Designing a minibinder against a Bacteroidota peptidyl-prolyl cis-trans isomerase

Target isomerase: MYRYMNKIFVFILLGIMGLTCSQNSKDPKIVIETEYGNMSVKLYDSTPKHKENFIKLVKEGYYKDLLFHRVIPGFMIQGGDPDSKNAPAGKQLGAGGPGYTIPAEIGQYHFKGALAAARTGDQANPEKRSSGSQFYIVQGQPIAMTQLEYIVMPNGSKYFKTDMERYAKYGGTPFLDGSYTVFGEVTAGMEVIDKIAGVQCDPMNRPVKDVKMNIVIK

Starting binder: MKKYIEEIGGIDPYALLEEMEKIKADPEKARRLDKRELNRYKAKLKKLLAAMEKVEAKGDPDMEVMMLEFKTKVALVFLDELAAEEEAKRRAA

Predicted structure:
Amino acid sequence: MYRYMNKIFVFILLGIMGLTCSQNSKDPKIVIETEYGNMSVKLYDSTPKHKENFIKLVKEGYYKDLLFHRVIPGFMIQGGDPDSKNAPAGKQLGAGGPGYTIPAEIGQYHFKGALAAARTGDQANPEKRSSGSQFYIVQGQPIAMTQLEYIVMPNGSKYFKTDMERYAKYGGTPFLDGSYTVFGEVTAGMEVIDKIAGVQCDPMNRPVKDVKMNIVIK
Amino acid sequence: MKKYIEEIGGIDPYALLEEMEKIKADPEKARRLDKRELNRYKAKLKKLLAAMEKVEAKGDPDMEVMMLEFKTKVALVFLDELAAEEEAKRRAA
Repeated sequence: MYRYMNKIFVFILLGIMGLTCSQNSKDPKIVIETEYGNMSVKLYDSTPKHKENFIKLVKEGYYKDLLFHRVIPGFMIQGGDPDSKNAPAGKQLGAGGPGYTIPAEIGQYHFKGALAAARTGDQANPEKRSSGSQFYIVQGQPIAMTQLEYIVMPNGSKYFKTDMERYAKYGGTPFLDGSYTVFGEVTAGMEVIDKIAGVQCDPMNRPVKDVKMNIVIK
Repeated sequence: MKKYIEEIGGIDPYALLEEMEKIKADPEKARRLDKRELNRYKAKLKKLLAAMEKVEAKGDPDMEVMMLEFKTKVALVFLDELAAEEEAKRRAA
């Protein structure tokens, strides 16, 4: 009944299987390692200058033994200050960097797990240029959709409904949207953000027991 | 941060916002707040908000100040919603 139908679909299946190629196999697999666990991150193609710079610093071993030196529960965990390497207890941190800044690549939103670039304030930095090395990872809190309606981004844009739903369900820091560059996101190890955000800190938001990082390509 | 505290008579933004989060987490306590308590909280939050808006008007907001300002606005909306719920119950009775 079906004896002469099937020669053509064998060729179609073999052609399909042999030609699929994953574009994401070329992106480096970046992992932020801490004593609280590991965070896998992906970097956005829409922020090519930040992506390229972060990969360069990771390959140079720049982040080895740097601290998450500023931690604010319900908000974010911040690191990447080179002055934090071997810093004595109580030293005020947050001023260091690699001697250069990166032009803003503002567009992506501060959902929970966002990887974003730290920067100096608007008065000294009207172009909103990013630190060459300092970054933060968003913890945030869930934010009701009705509360998001009161956020007006600097360019006057409003959120799409799907973005508002994501903020309401998973949280973030939407008050930073349009003002800071988000250049990646955590793809595995989201719970590590909460563990680090929960540590005891001094009055300057530095963890009392240092939280060391390394950042590697796997 | 210290500048706006000085201008508003020493309201600690972290302590006040922590108290607001505790009230939000306990619906029974939230519903038992009387009008005087609601107005007292709203007055403190409005003073805090005015101080933070003054910092922003100088054109150099810190990311931490932006976070505190947003949380203050969220807390004010919460209190307004609570007051509206109590008024709606009173009219329905």

Every structure and outcome here reflects a computational model's view of the interface, and none is a laboratory measurement.

Trial 1. What does Met67Phe, in the binder's fourth helix, do to the starting design? Result: Predicted affinity is higher, and this variant becomes the incumbent. Methionine rests against target Phe75 and Phe175; phenylalanine keeps both and also reaches Ile72 and Gly74, suggesting that the ring fills this hydrophobic patch better. Binder Glu64 and Lys71 gain hydrogen bonds to target Asn205 and Gln141, respectively.

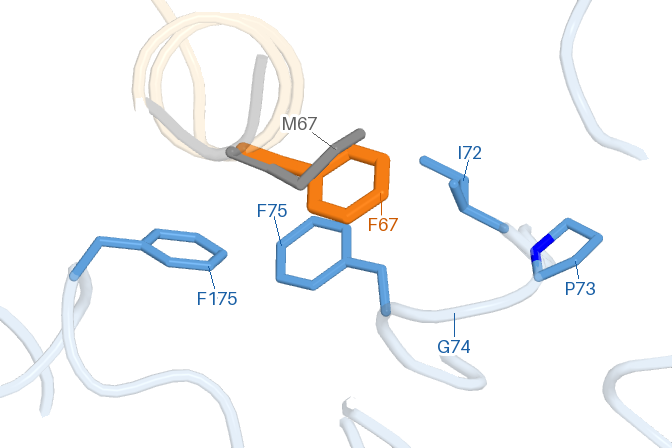
Met67Phe, with the old side chain gray, the new one orange, and target Ile72, Gly74, Phe75 and Phe175 blue. Each close-up shows one of several predicted models, with close polar atoms joined by dashes; the description keeps to bonds found in a majority of the models.

Trial 2. How does Lys3Glu/Phe67Leu compare with the incumbent? Result: By the model, it is far less likely to bind. Leucine retains target Phe75 and Phe175 but loses Ile72 and Gly74, and the newly gained hydrogen bonds disappear. Binder loop position 3 has no steady contact either way, so the lost ring is the likelier cause.

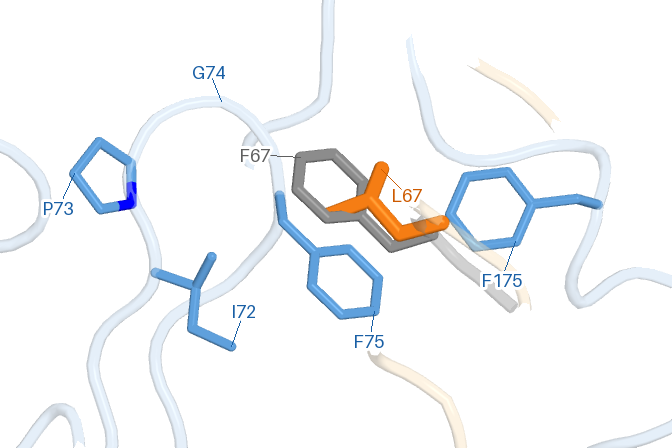
Phe67Leu beside target Ile72, Gly74, Phe75 and Phe175.

Trial 3. What follows from Val77Ile, farther along the binder's fourth helix? Result: Predicted affinity is about the same, and the incumbent stays. Both side chains lie against target Tyr150, and the extra carbon finds no new partner.

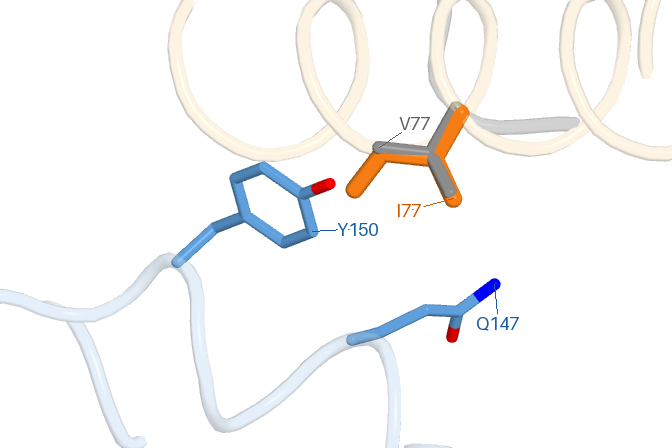
Val77Ile with target Gln147 and Tyr150.

Trial 4. How does the binder fare with Lys3Met/Val74Tyr? Result: The model finds it about as likely to bind, so neither mutation is kept. On the fourth helix, Tyr74 preserves valine's contact with target Gln147 and adds a hydrogen bond to it. Binder Met3 has no steady partner, although neighboring Tyr4 now touches target Met204. Added contacts need not bring a net gain.

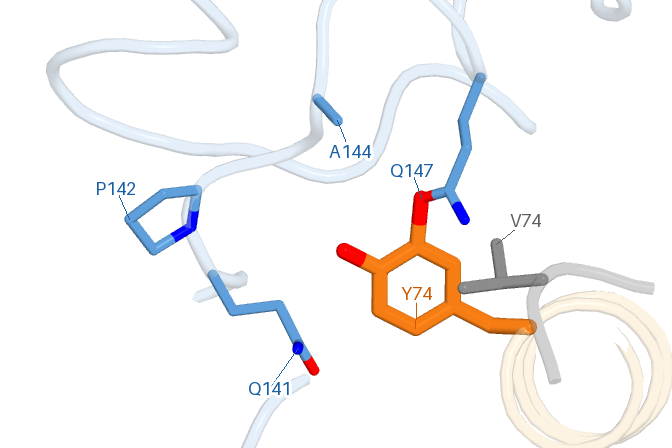
Val74Tyr near target Gln141, Pro142, Ala144 and Gln147.

Trial 5. What is the effect of Met63Arg/Glu64Tyr, at the start of the fourth helix? Result: The pair is predicted to destabilize the complex. Arg63 keeps methionine's place among target Phe75, Tyr136, Leu176 and Tyr180 and hydrogen-bonds to Gln78, but brings positive charge close to target Arg70. Tyr64 still touches target Ile72 while giving up the salt bridge to Arg70 and the hydrogen bond to Asn205. Both mutations plausibly spoil the charge match.

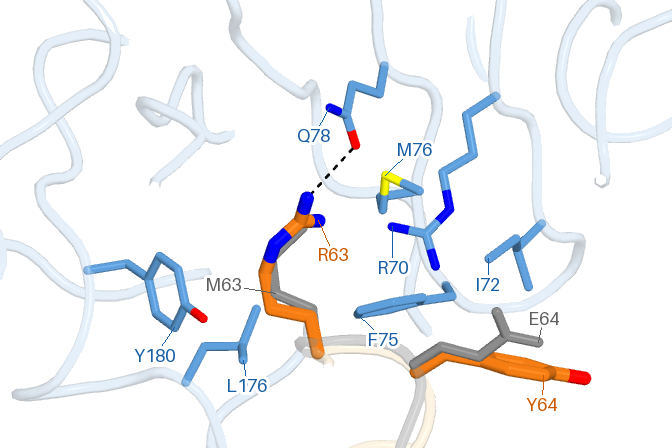
Met63Arg/Glu64Tyr among target Arg70, Ile72, Phe75, Gln78, Leu176 and Tyr180.

Trial 6. What does Lys73Val do on the same helix? Result: The complex's predicted stability is essentially unchanged, and lysine stays. Valine meets target Tyr150 where lysine has no lasting contact, and binder Lys2 picks up target Met204. These additions apparently count for little.

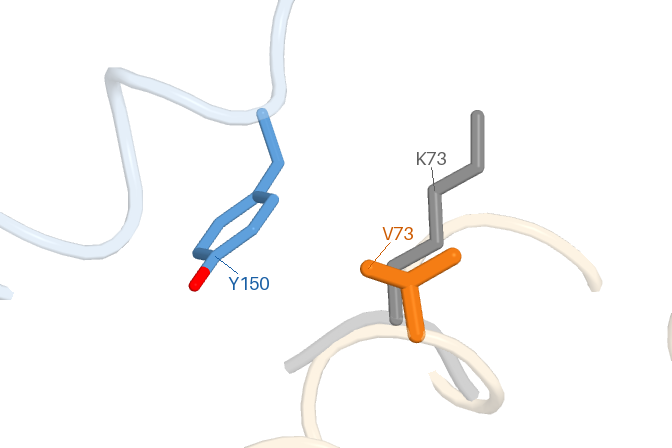
Lys73Val next to target Tyr150.

Trial 7. How does Val74Gln compare with the incumbent? Result: Predicted affinity holds roughly level, so the mutation is not adopted. Glutamine touches target Gln147, as valine does, and also hydrogen-bonds to it. Meanwhile binder Asp60 loses its hydrogen bond to the backbone of target Gln123, which may offset any benefit.

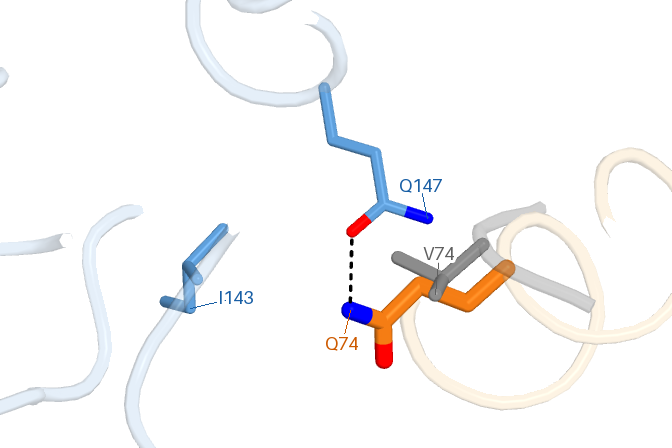
Val74Gln with target Ile143 and Gln147.

Trial 8. What happens with Phe67Ser? Result: Predicted affinity is much lower. The small, polar serine reaches only target Phe175, abandoning Ile72, Gly74 and Phe75, and binder Lys71 loses its bond to target Gln141. New contacts from binder Phe70 to target Pro174 and from binder Val77 to target Gln147 seem unable to make up for the vacated patch.

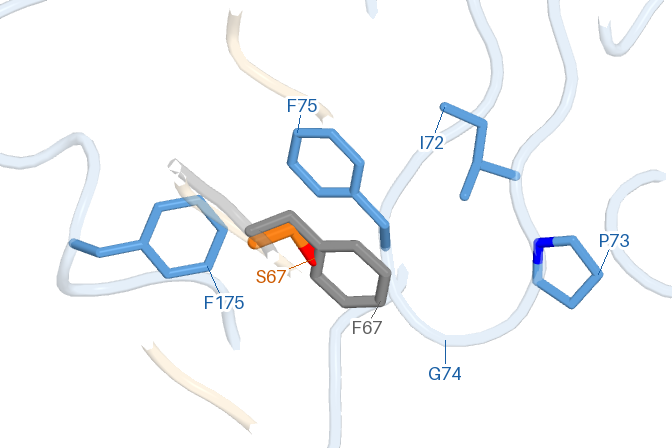
Phe67Ser facing target Ile72, Gly74, Phe75 and Phe175.

Trial 9. Where does Met63Ser/Phe67Gln leave the binder? Result: It is far less likely to bind, by the model. The variant cannot be placed reliably on the target, so its contacts are unknown. Both original side chains lie against target Phe75 and its hydrophobic neighbors, and making them polar probably removes much of the interface's core.

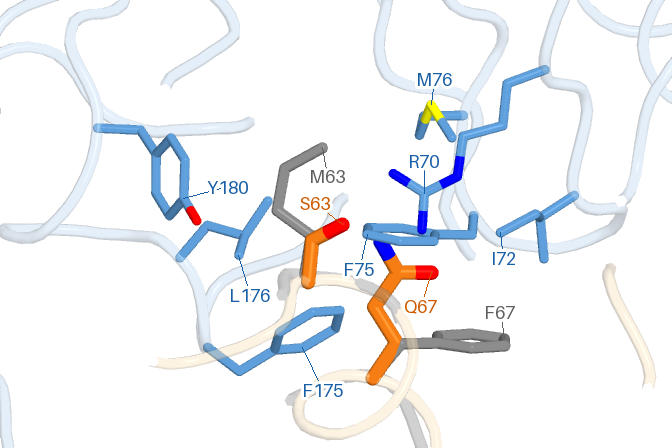
Met63Ser/Phe67Gln laid onto the incumbent's pose, with target Arg70, Ile72, Phe75, Phe175, Leu176 and Tyr180.

Trial 10. What comes of Glu81Val, later in the fourth helix? Result: Predicted affinity falls sharply. Glutamate only grazes target Thr146, yet with valine the model finds no dependable binding arrangement. So faint a contact does not explain so large a loss.

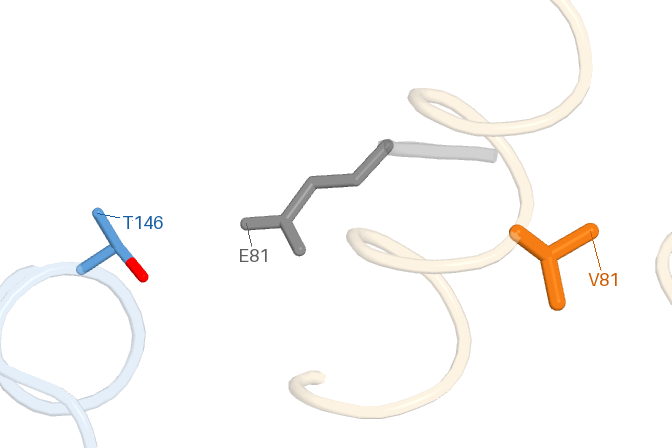
Glu81Val laid onto the incumbent's pose, near target Thr146.

Trial 11. How does the complex respond to Lys24Tyr/Val74Tyr? Result: These mutations are predicted to destabilize it. In the binder's first helix, Lys24 brushes target Gln147, whereas Tyr24 has no steady partner. Tyr74 keeps target Gln147, adds a backbone hydrogen bond to it and reaches Ile143. Since Val74Tyr is tolerated in trial 4, suspicion falls on Lys24Tyr, though the contacts offer no clear reason.

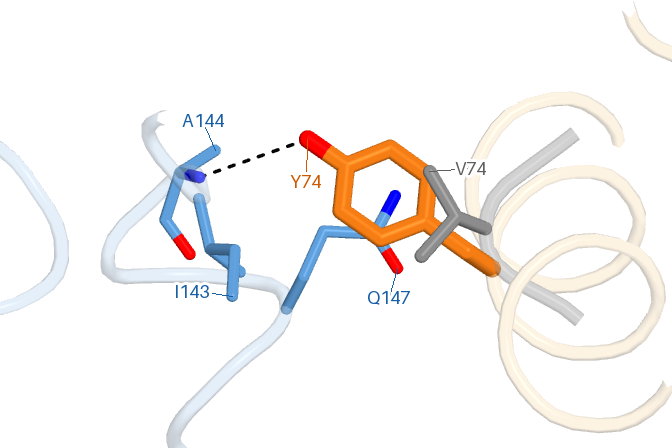
Val74Tyr beside target Ile143, Ala144 and Gln147.

Trial 12. What is the effect of Phe70Leu, a helical turn beyond binder Phe67? Result: Binding becomes much less likely, according to the model. Leucine holds target Ile151 and Phe175 but loses Ile143, and the bond from binder Lys71 to target Gln141 goes too. Hydrophobicity alone appears insufficient here; the ring's shape probably matters.

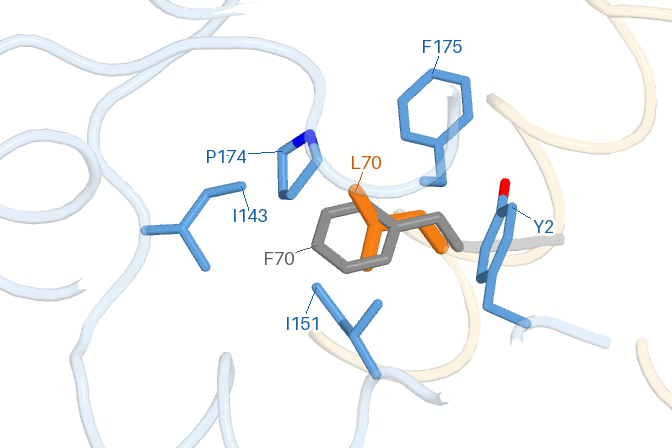
Phe70Leu among target Ile143, Ile151, Pro174 and Phe175.

Trial 13. How does Phe70Tyr/Glu81Asn fare? Result: Its predicted affinity is lower. Tyrosine also keeps target Ile151 and Phe175 while losing Ile143, and Asn81 lacks glutamate's light touch on target Thr146. Binder Asp60 loses its packing against target Gly121 and Gln123 and its bond to the Gln123 backbone. The added hydroxyl may suit the nonpolar site poorly, but either mutation could be responsible.

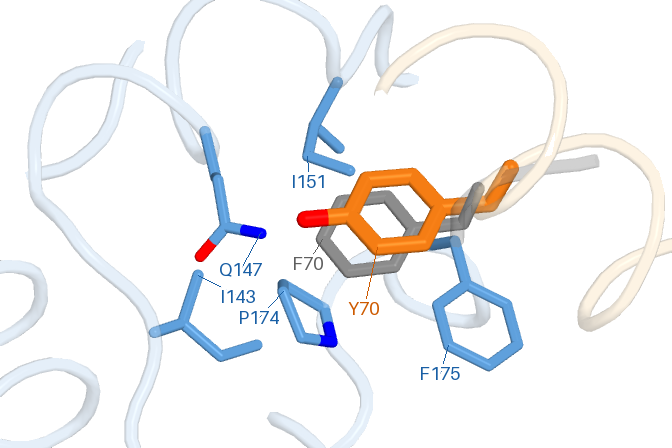
Phe70Tyr with target Ile143, Gln147, Ile151, Pro174 and Phe175.

Trial 14. What happens with Leu38Ile/Val74Gly? Result: The pair is predicted to stabilize the complex, and both mutations enter the incumbent. Position 38, in the binder's third helix, has no steady target contact before or after. Gly74 scarcely meets target Gln147, but binder Phe70 now lies against Gln147 and Pro174 of the target and makes a backbone hydrogen bond to Gln147. Binder Val77 leaves target Tyr150. Removing valine's side chain may let the helix settle closer, although neither mutation is tested alone.

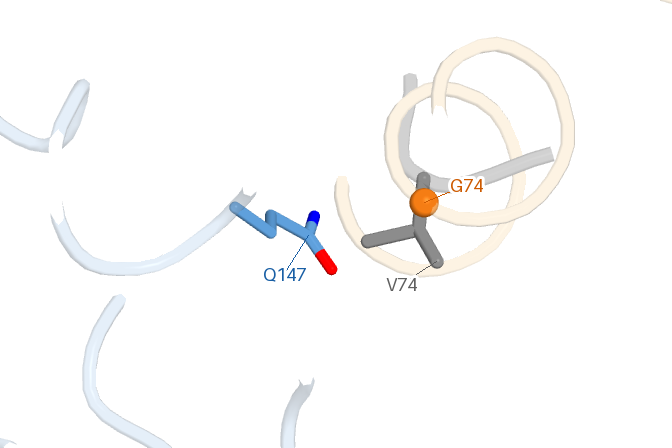
Val74Gly opposite target Gln147.

Trial 15. How does Met66Val/Gly74Asn compare with the new incumbent? Result: Predicted affinity is far lower. On the fourth helix, Met66 spans target Phe175 and Leu176, while the shorter valine reaches only Phe175. Asn74 rests against target Gln147, and binder Phe70 loses the contacts it has just gained. Lost reach at 66 and renewed bulk at 74 may both contribute.

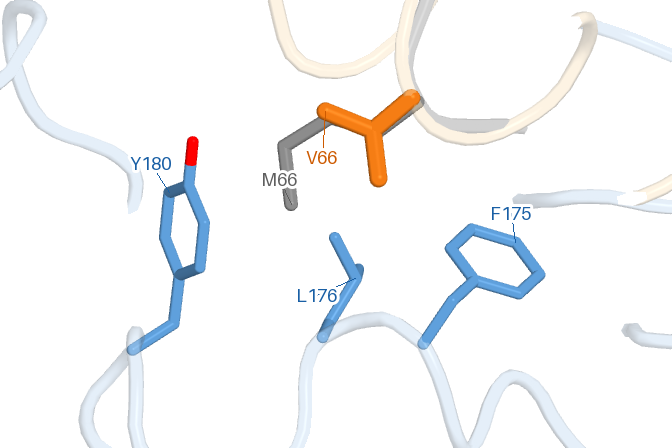
Met66Val near target Phe175, Leu176 and Tyr180.

Trial 16. What does Glu64Asp do? Result: The model rates this binder less likely to bind. Aspartate preserves the salt bridge to target Arg70 but misses Ile72 and Asn205. Binder Asp62 also loses its salt bridge to Arg70, and binder Lys71 its bond to target Gln141. Length seems to matter alongside charge.

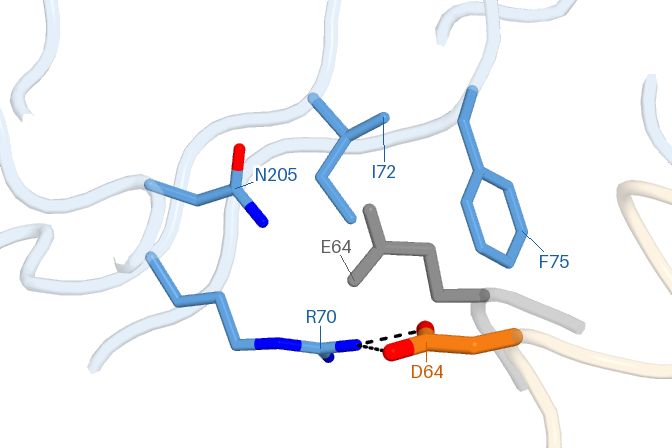
Glu64Asp beside target Arg70, Ile72, Phe75 and Asn205.

Trial 17. What follows from Phe67Gln on its own? Result: It is predicted to destabilize the complex greatly. Glutamine still touches target Phe75 and Phe175 and hydrogen-bonds to the backbone of target Gly74, but loses Ile72. The salt bridge from binder Glu64 to target Arg70 also breaks. A polar bond appears a poor substitute for the ring's packing.

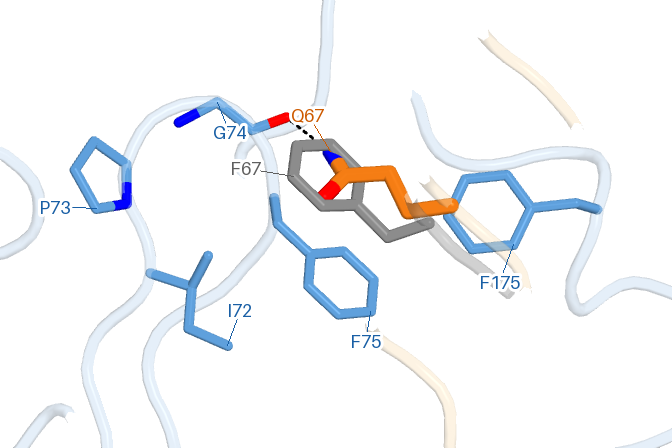
Phe67Gln with target Ile72, Gly74, Phe75 and Phe175.

Trial 18. How does the binder fare with Tyr4Phe/Glu64Arg? Result: Predicted affinity drops steeply. Binder loop position 4 has no steady contact in either form. Arg64 retains target Ile72 and Asn205 but replaces the salt bridge with a like charge beside target Arg70, making repulsion the probable cause.

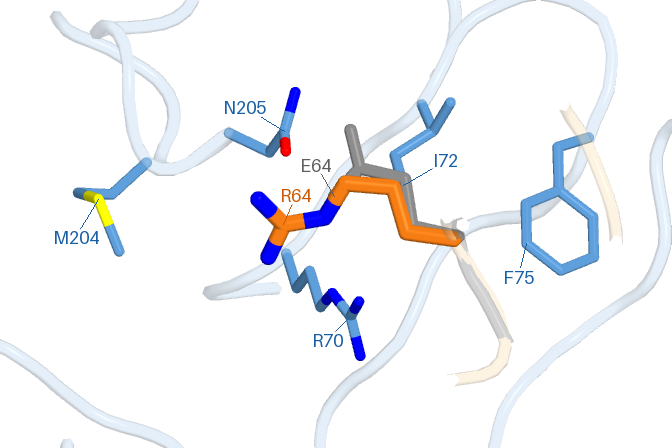
Glu64Arg near target Arg70, Ile72, Met204 and Asn205.

The best design overall comes from trial 14 and carries Leu38Ile/Met67Phe/Val74Gly. The model is confident in its interface and finds it far more likely to bind than the starting design.

Final binder: MKKYIEEIGGIDPYALLEEMEKIKADPEKARRLDKREINRYKAKLKKLLAAMEKVEAKGDPDMEVMFLEFKTKGALVFLDELAAEEEAKRRAA

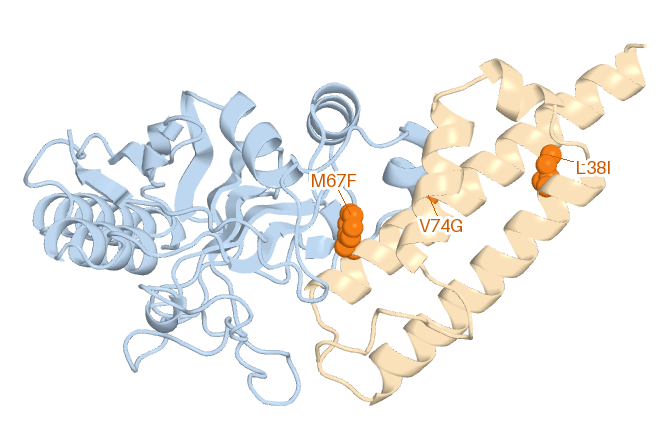
The whole final complex, with the target pale blue, the binder pale orange and side chains that differ from the start as orange spheres.

For this target, the predictions favor a helix with a hydrophobic face formed by binder Met63, Met66, Phe67 and Phe70, covering the surface around target Phe75 and Phe175. Phenylalanine is the best residue tried at both 67 and 70. Long nonpolar side chains seem to suit 63 and 66, although that evidence comes only from paired mutations.

Around this core, they favor acidic partners for target Arg70: binder Asp62 and Glu64, the latter long enough to reach target Ile72 and Asn205 as well. In the final model, binder Asp60 hydrogen-bonds to the backbone of target Asp122 and Gln123, binder Lys71 to target Gln141, and binder Glu81 to target Thr146. Glycine at binder position 74 is favored in combination with Ile38, while the hydrophobic substitutions tried at 73 and 77 bring no clear gain.

The predictions argue against smaller or polar replacements for binder Phe67, leucine at 70, a shorter acid at 64, valine at 81, and positive charge near target Arg70.